Biochemist: The target is a KH type-2 domain-containing protein from unclassified Candidatus Pelagibacter.

Target sequence: MSKSKFFAEITREAIFRFTNQEIPYQTNVITQKVIRTKSVKIYQNLVVKNKNQQRIIIGKSGKMLKLIGQYSRKQLEEILKSKVHLFLNVIVGN

Starting minibinder: EEEEESEDELDSELLRVIARFIGYFLRKMGDKEIKKGYKKLSKKHKKKINKYAKKAKKGPKLSKKERRTGRIAARVALRLLKEEEEEEEQ

Here is the predicted structure of the unmutated complex.
Amino acid sequence: MSKSKFFAEITREAIFRFTNQEIPYQTNVITQKVIRTKSVKIYQNLVVKNKNQQRIIIGKSGKMLKLIGQYSRKQLEEILKSKVHLFLNVIVGN
Amino acid sequence: EEEEESEDELDSELLRVIARFIGYFLRKMGDKEIKKGYKKLSKKHKKKINKYAKKAKKGPKLSKKERRTGRIAARVALRLLKEEEEEEEQ
């Protein structure tokens, strides 16, 4: 089982929590890089269908993206039993 | 041609943690969604998960926060395992 896919799906669960069901299904979460030292740094791209969906996922003043990231990071920390730094970037795909 | 993804594989310790979560929700909690996902898996994966399910039944009860995280981890893992099995069948 791919570590990158597992981490990506944990973040997708966070997207489900804070957005409507259409957006998570249309958002591709891709783990770009994982760096493990004393902490775990995880870099992910959220690839969305269009700029409207990008705006929704980021939210006003970035608040939605912050909520998504905090939720996913906390789940990952519990699973990994390590400090996690999660870096999210929202990109319009195609 | 070398698999660059060898470091991308879940390590054995993380696999044990995830399998214990699956086992916990199968045996101690009786979670319906986790049961459904488990039932769809191959006999090989079911046998491996059941091994850790026995350990989860004997282990300490999970906190409310741990249960939330564990349920998500279990659901995700079962979905990914089934996906891999379907890809291997093609």

All structures and binding outcomes here are computed, not measured.

The first candidate changes binder leucine 10 to phenylalanine, isoleucine 18 to valine and methionine 29 to glutamate. What happens?

Structural biologist: Leu10 rests against target Met1 and Lys3, Ile18 against target Phe6, and Met29 has no stable partner. Predicted affinity holds level, so the starting design remains the current lead. Phe10 touches only Lys3 and Val18 still meets Phe6, so the ring apparently adds little here.

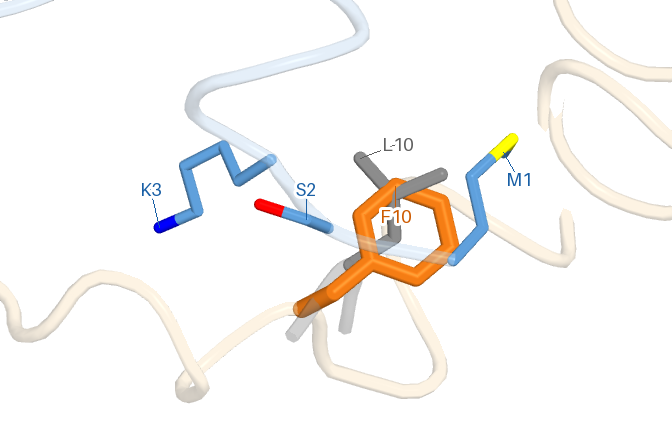
Binder leucine 10 to phenylalanine near target Met1, Ser2 and Lys3, with the old side chain gray, the new orange and target residues blue. Throughout, dashed lines are the polar contacts of just the one model drawn; the text follows the consensus of the predictions, so the two can differ.

Biochemist: What about arginine 68 to threonine, isoleucine 72 to histidine and leucine 80 to aspartate?

Structural biologist: On the target, Arg68 grazes Tyr71 and Gln75, Ile72 meets Glu13, and Leu80 covers Met1, Lys5, Phe6 and Glu9. Predicted affinity falls sharply, and no reliable pose emerges. Aspartate may be poorly tolerated between nonpolar groups and an acid.

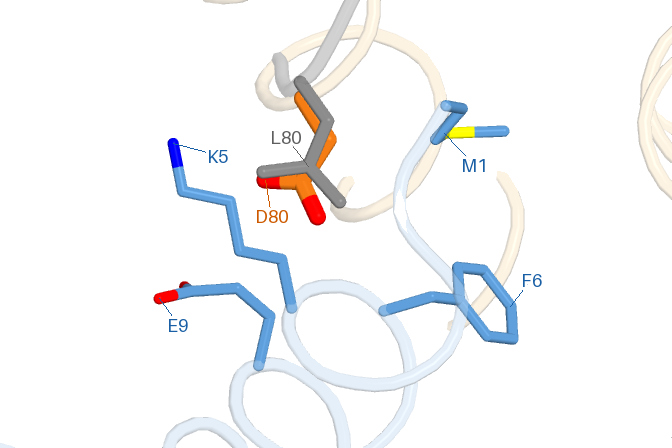
Leucine 80 to aspartate, overlaid on the earlier pose, with target Met1, Lys5, Phe6 and Glu9.

Biochemist: And glutamate 9 to aspartate, arginine 75 to tyrosine and valine 76 to phenylalanine?

Structural biologist: Binder Glu9 brushes target Met1 and Lys3. Arg75 forms a salt bridge with target Glu13, and Val76 sits among target Phe6, Glu9, Ile10 and Glu13. This candidate is far inferior by the score. Tyr75 loses the bridge, while Phe76 keeps the same neighbors and may crowd them.

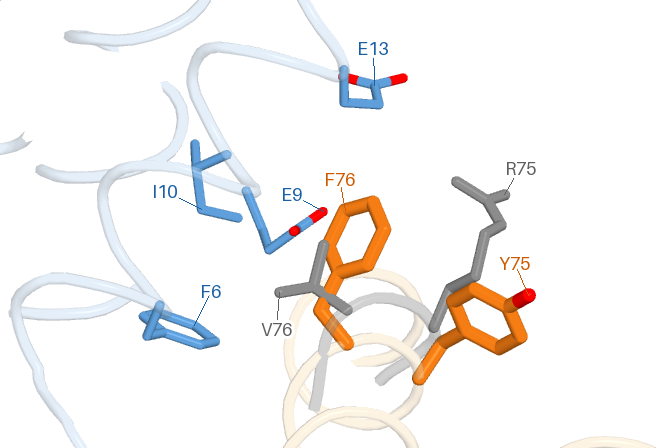
Valine 76 to phenylalanine and arginine 75 to tyrosine, with target Phe6, Glu9, Ile10 and Glu13.

Biochemist: How do aspartate 8 to glutamine, glutamate 66 to histidine and arginine 68 to threonine fare?

Structural biologist: Asp8 hydrogen-bonds to target Ser2, Lys3 and Ser4, Glu66 lies near the like-charged target Glu78, and Arg68 makes only glancing contact. The set is expected to hurt badly. Gln8 keeps just the backbone bond to Lys3, His66 skims Glu78 and Thr68 loses touch. No single cause can be separated out.

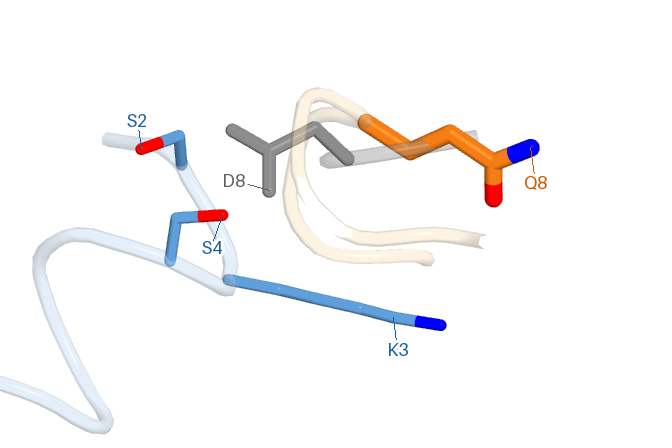
Aspartate 8 to glutamine, with target Ser2, Lys3 and Ser4.

Biochemist: Suppose we take aspartate 8 to glutamate, isoleucine 18 to valine and isoleucine 72 to leucine?

Structural biologist: The originals contact target residues 2 to 4, Phe6 and Glu13, respectively. The score is essentially unchanged, and the current lead stays. Leu72 additionally reaches target Ile10. Glu8 gives up all the hydrogen bonds, which suggests they are dispensable and don't alone explain the previous drop.

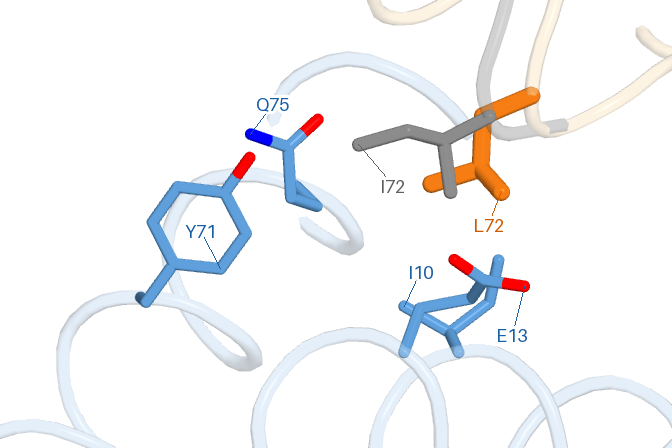
Isoleucine 72 to leucine, with target Ile10, Glu13, Tyr71 and Gln75.

Biochemist: What of leucine 10 to histidine, arginine 68 to histidine and valine 76 to glutamine?

Structural biologist: Leu10 lies on target Met1 and Lys3, Arg68 is peripheral, and Val76 occupies the patch around target Phe6 and Ile10. This one is predicted to bind much more weakly. His10 moves to target Arg36, and His68 hydrogen-bonds to target Tyr71. Gln76 bonds to target Glu13 but leaves Phe6 and Ile10, and binder Arg79 loses its bridge to Glu13. Polar bonds probably cannot replace that nonpolar packing.

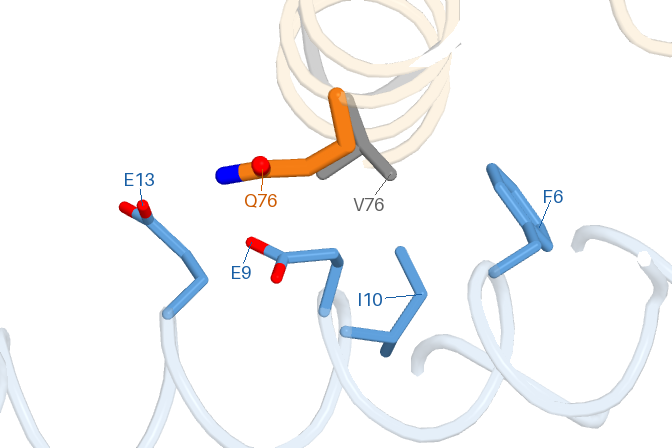
Valine 76 to glutamine, with target Phe6, Glu9, Ile10 and Glu13.

Biochemist: Now valine 76 to alanine, alanine 77 to lysine and glutamate 84 to phenylalanine?

Structural biologist: Val76 fills that same patch, Ala77 sits against target Met1, and Glu84 scarcely reaches Met1. Predicted affinity falls steeply, with no dependable placement of the binder. Alanine may underfill the patch, and lysine may be too large for its spot.

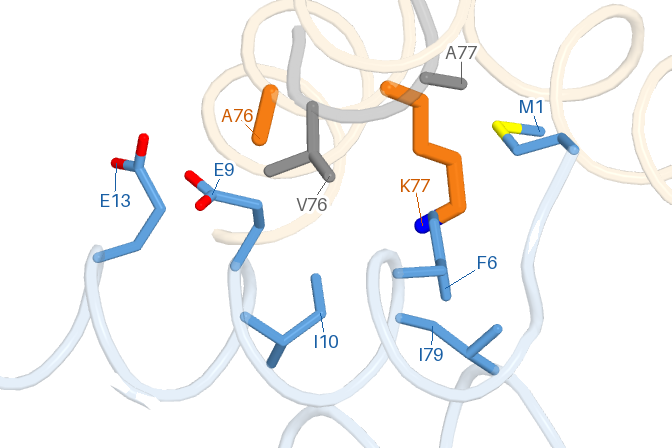
Valine 76 to alanine and alanine 77 to lysine, overlaid on the earlier pose, with target Met1, Phe6, Ile10 and neighbors.

Biochemist: And leucine 10 to phenylalanine, alanine 77 to glycine and leucine 81 to methionine?

Structural biologist: Leu10 and Ala77 both touch target Met1, Leu10 also meets target Lys3, and Leu81 has no lasting contact. The candidate is predicted to bind more tightly and becomes the current lead, carrying all three substitutions. Phe10 now nestles among target Lys3, Phe7, Arg36, Val40 and Leu80. Gly77 hardly touches the target, Met81 picks up Met1, and binder Glu13 bridges to Arg36. Phenylalanine didn't reach this largely nonpolar site in the first candidate, so its companions may enable the fit.

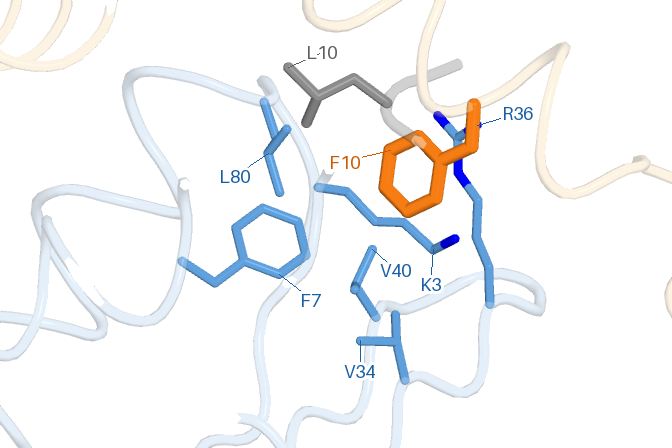
Leucine 10 to phenylalanine, the old binder overlaid on the new pose, with target Lys3, Phe7, Val34, Arg36, Val40 and Leu80.

Biochemist: From there, what about glutamate 3 to aspartate, aspartate 11 to glutamine and glutamate 84 to asparagine?

Structural biologist: Both glutamates only skim the target. Asp11 touches target Met1 and holds target Lys3 by a salt bridge and a backbone hydrogen bond. Predicted affinity is about the same, so none is kept. Gln11 bonds to the backbone of Met1 and Lys3, perhaps offsetting the lost bridge.

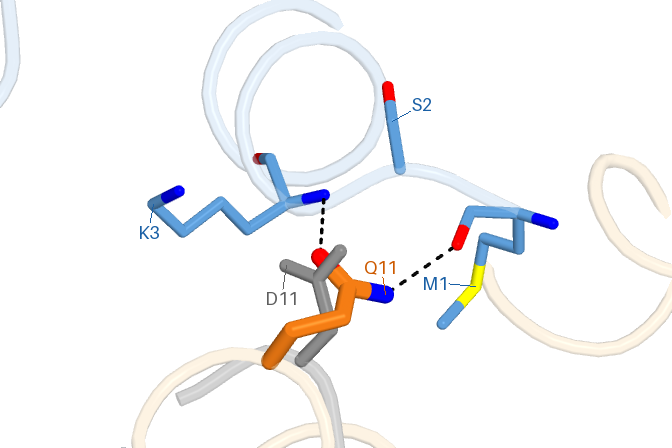
Aspartate 11 to glutamine, with target Met1, Ser2 and Lys3.

Biochemist: How about glutamate 13 to serine, threonine 69 to asparagine and alanine 73 to valine?

Structural biologist: Binder Glu13 pairs with target Arg36. Thr69 hydrogen-bonds to target Gln75 and Glu78 and leans on target Ile79, while Ala73 fits against target Phe6 and Ile79. By the score, the result is greatly inferior, and its pose is uncertain. Serine cannot form the salt bridge, and the other two may disturb a close helix fit.

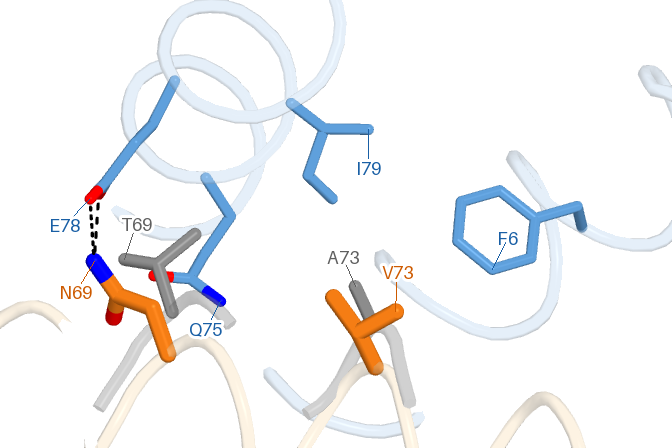
Threonine 69 to asparagine and alanine 73 to valine, with target Phe6, Gln75, Glu78 and Ile79.

Biochemist: What happens with phenylalanine 10 to leucine, glycine 77 to asparagine and glutamate 87 to asparagine?

Structural biologist: Phe10 occupies the site by target Phe7, Gly77 lies just off target Met1 and Phe6, and Glu87 bridges to target Lys5. A large fall in affinity is predicted. Leu10 returns to target Met1 and Lys3, Asn77 presses on Met1, and Asn87 loses its bridge, as does binder Glu13. The newer arrangement seems to need the ring, room at 77, or both.

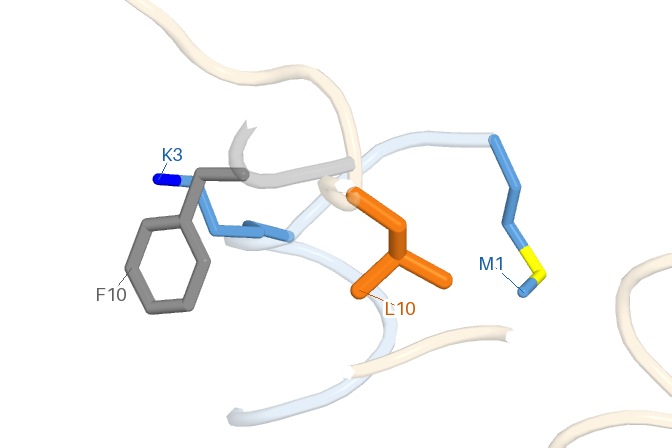
Phenylalanine 10 to leucine, the old binder overlaid on the new pose, with target Met1 and Lys3.

Biochemist: And glutamate 5 to glycine, glutamate 7 to glutamine and glutamate 87 to serine?

Structural biologist: These form salt bridges with target Arg36, Lys3 and Lys5, respectively. The substitutions are expected to hurt. All three bridges vanish, and binder Phe10 slips off target Val40. The acids probably help collectively along this positively charged edge.

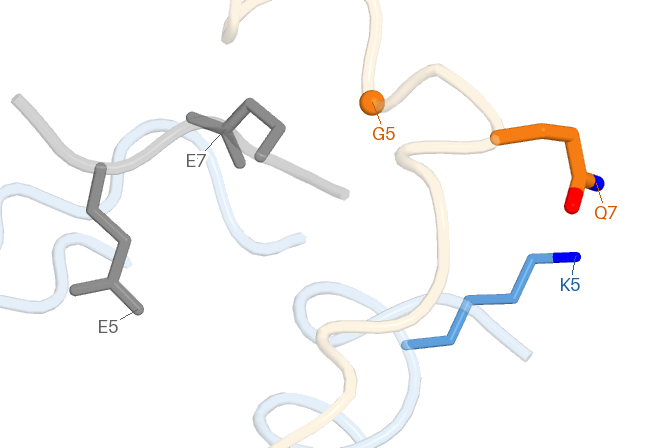
Glutamate 7 to glutamine and glutamate 5 to glycine, the old binder overlaid on the new pose, with target Lys5.

Biochemist: Then isoleucine 18 to lysine, glutamate 66 to glutamine and arginine 75 to phenylalanine?

Structural biologist: Ile18 contacts target Met1 and Phe6, Glu66 pairs with target Lys81, and Arg75 with target Glu13. Far weaker binding is predicted, without a trustworthy pose. Removing two charge pairs and putting a charge against nonpolar residues could each contribute.

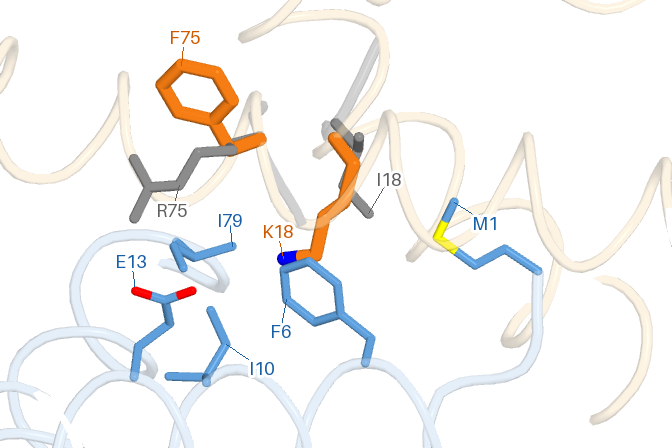
Isoleucine 18 to lysine and arginine 75 to phenylalanine, overlaid on the earlier pose, with target Met1, Phe6, Ile10, Glu13 and Ile79.

Biochemist: What about lysine 65 to glutamate, arginine 75 to asparagine and leucine 80 to methionine?

Structural biologist: Lys65 lies against target Glu78, Arg75 bridges to target Glu13, and Leu80 covers target Met1, Lys5 and Phe6. Predicted affinity falls a long way. Met80 preserves its contacts, but Glu65 and Asn75 lose theirs. Removing positive charges beside target acids is the likelier cause.

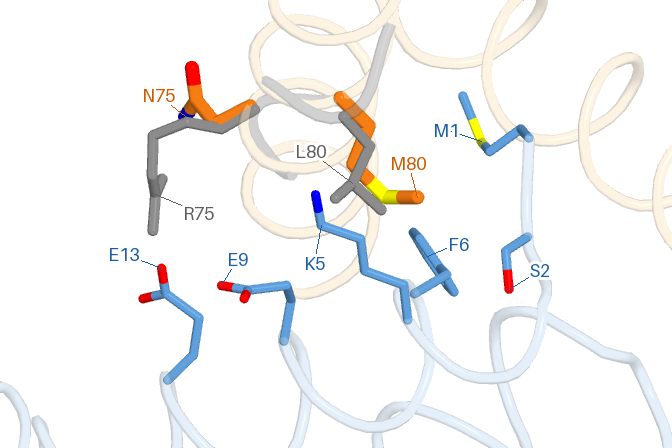
Leucine 80 to methionine and arginine 75 to asparagine, with target Met1, Lys5, Phe6, Glu13 and neighbors.

Biochemist: And isoleucine 72 to leucine, leucine 80 to arginine and glutamate 87 to glutamine?

Structural biologist: Ile72 touches target Glu13, Leu80 covers target Met1, Lys5 and Phe6, and Glu87 pairs with that lysine. This candidate is superior by the score, and all three substitutions enter the current lead. Leu72 spans target Ile10, Glu13 and Gln75, and binder Val76 regains Ile10. Arg80 keeps leucine's contacts despite the like charge of Lys5, which Gln87 only brushes. Better packing around Ile10 may be responsible, though Leu72 brought no gain in its earlier combination.

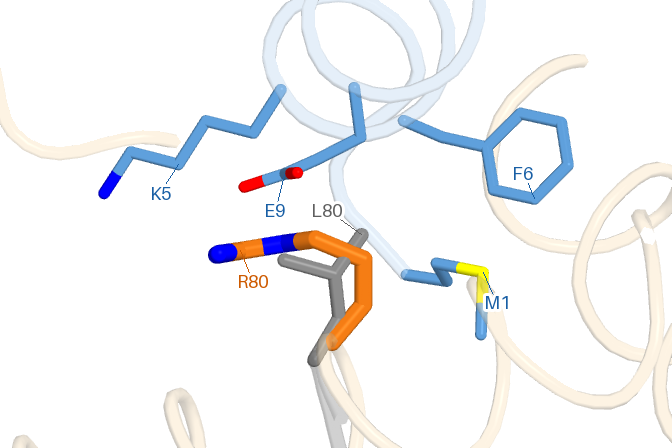
Leucine 80 to arginine, with target Met1, Lys5, Phe6 and Glu9.

Biochemist: How do lysine 46 to arginine, arginine 80 to leucine and glutamate 85 to aspartate compare?

Structural biologist: Only Arg80 steadily touches the target, at Met1, Lys5 and Phe6. Predicted affinity barely moves, and the current lead stands. Leu80 covers the same residues, and the other two remain unengaged, so arginine's charge probably did not drive the previous gain.

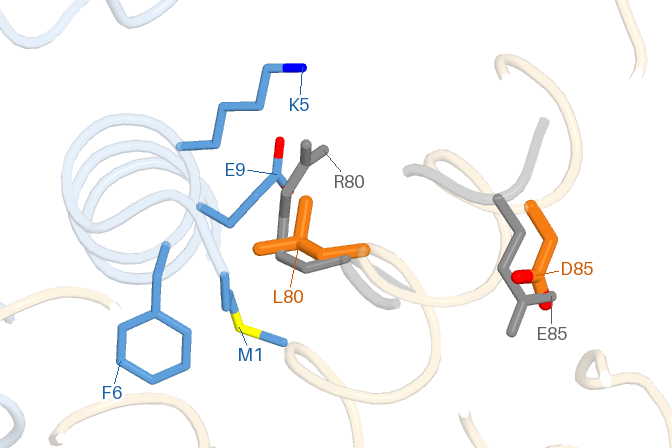
Arginine 80 to leucine and glutamate 85 to aspartate, with target Met1, Lys5, Phe6 and Glu9.

Biochemist: Which design is best overall?

Structural biologist: The one with Phe10, Leu72, Gly77, Arg80, Met81 and Gln87. It has a confidently modelled interface and is predicted to bind far more tightly than the start.

Final sequence: EEEEESEDEFDSELLRVIARFIGYFLRKMGDKEIKKGYKKLSKKHKKKINKYAKKAKKGPKLSKKERRTGRLAARVGLRRMKEEEEQEEQ

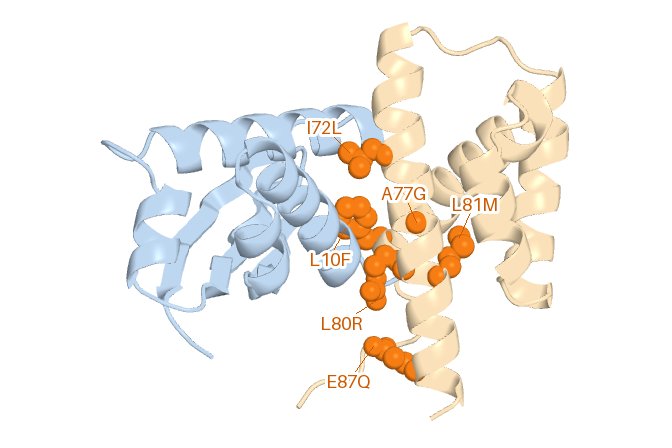
The final complex, target pale blue and binder pale orange, with side chains that differ from the start as orange spheres.

Biochemist: So what does this target want from a binder?

Structural biologist: The predictions favor nonpolar packing from two helices, bordered by complementary charges, though grouped substitutions leave individual roles uncertain. The first helix places Phe10 by target Phe7, Val40 and Leu80, and Leu14 and Ile18 over target Met1 and Phe6. The fourth sets Leu72 and Val76 against target Ile10, and Thr69 and Ala73 against target Ile79, with little bulk at 77 and leucine or arginine at 80.

Binder Arg75 and Arg79 suit target Glu13, with Arg79 also reaching target Glu9, while acids near the binder's N-terminus suit target Lys3 and Arg36. The predictions argue against resizing Val76 or making it polar, enlarging 73 or 77, and putting lysine at 18 or aspartate at 80. Every candidate that replaces Arg75 or Arg68 scores much worse, although the contacts don't explain this for Arg68.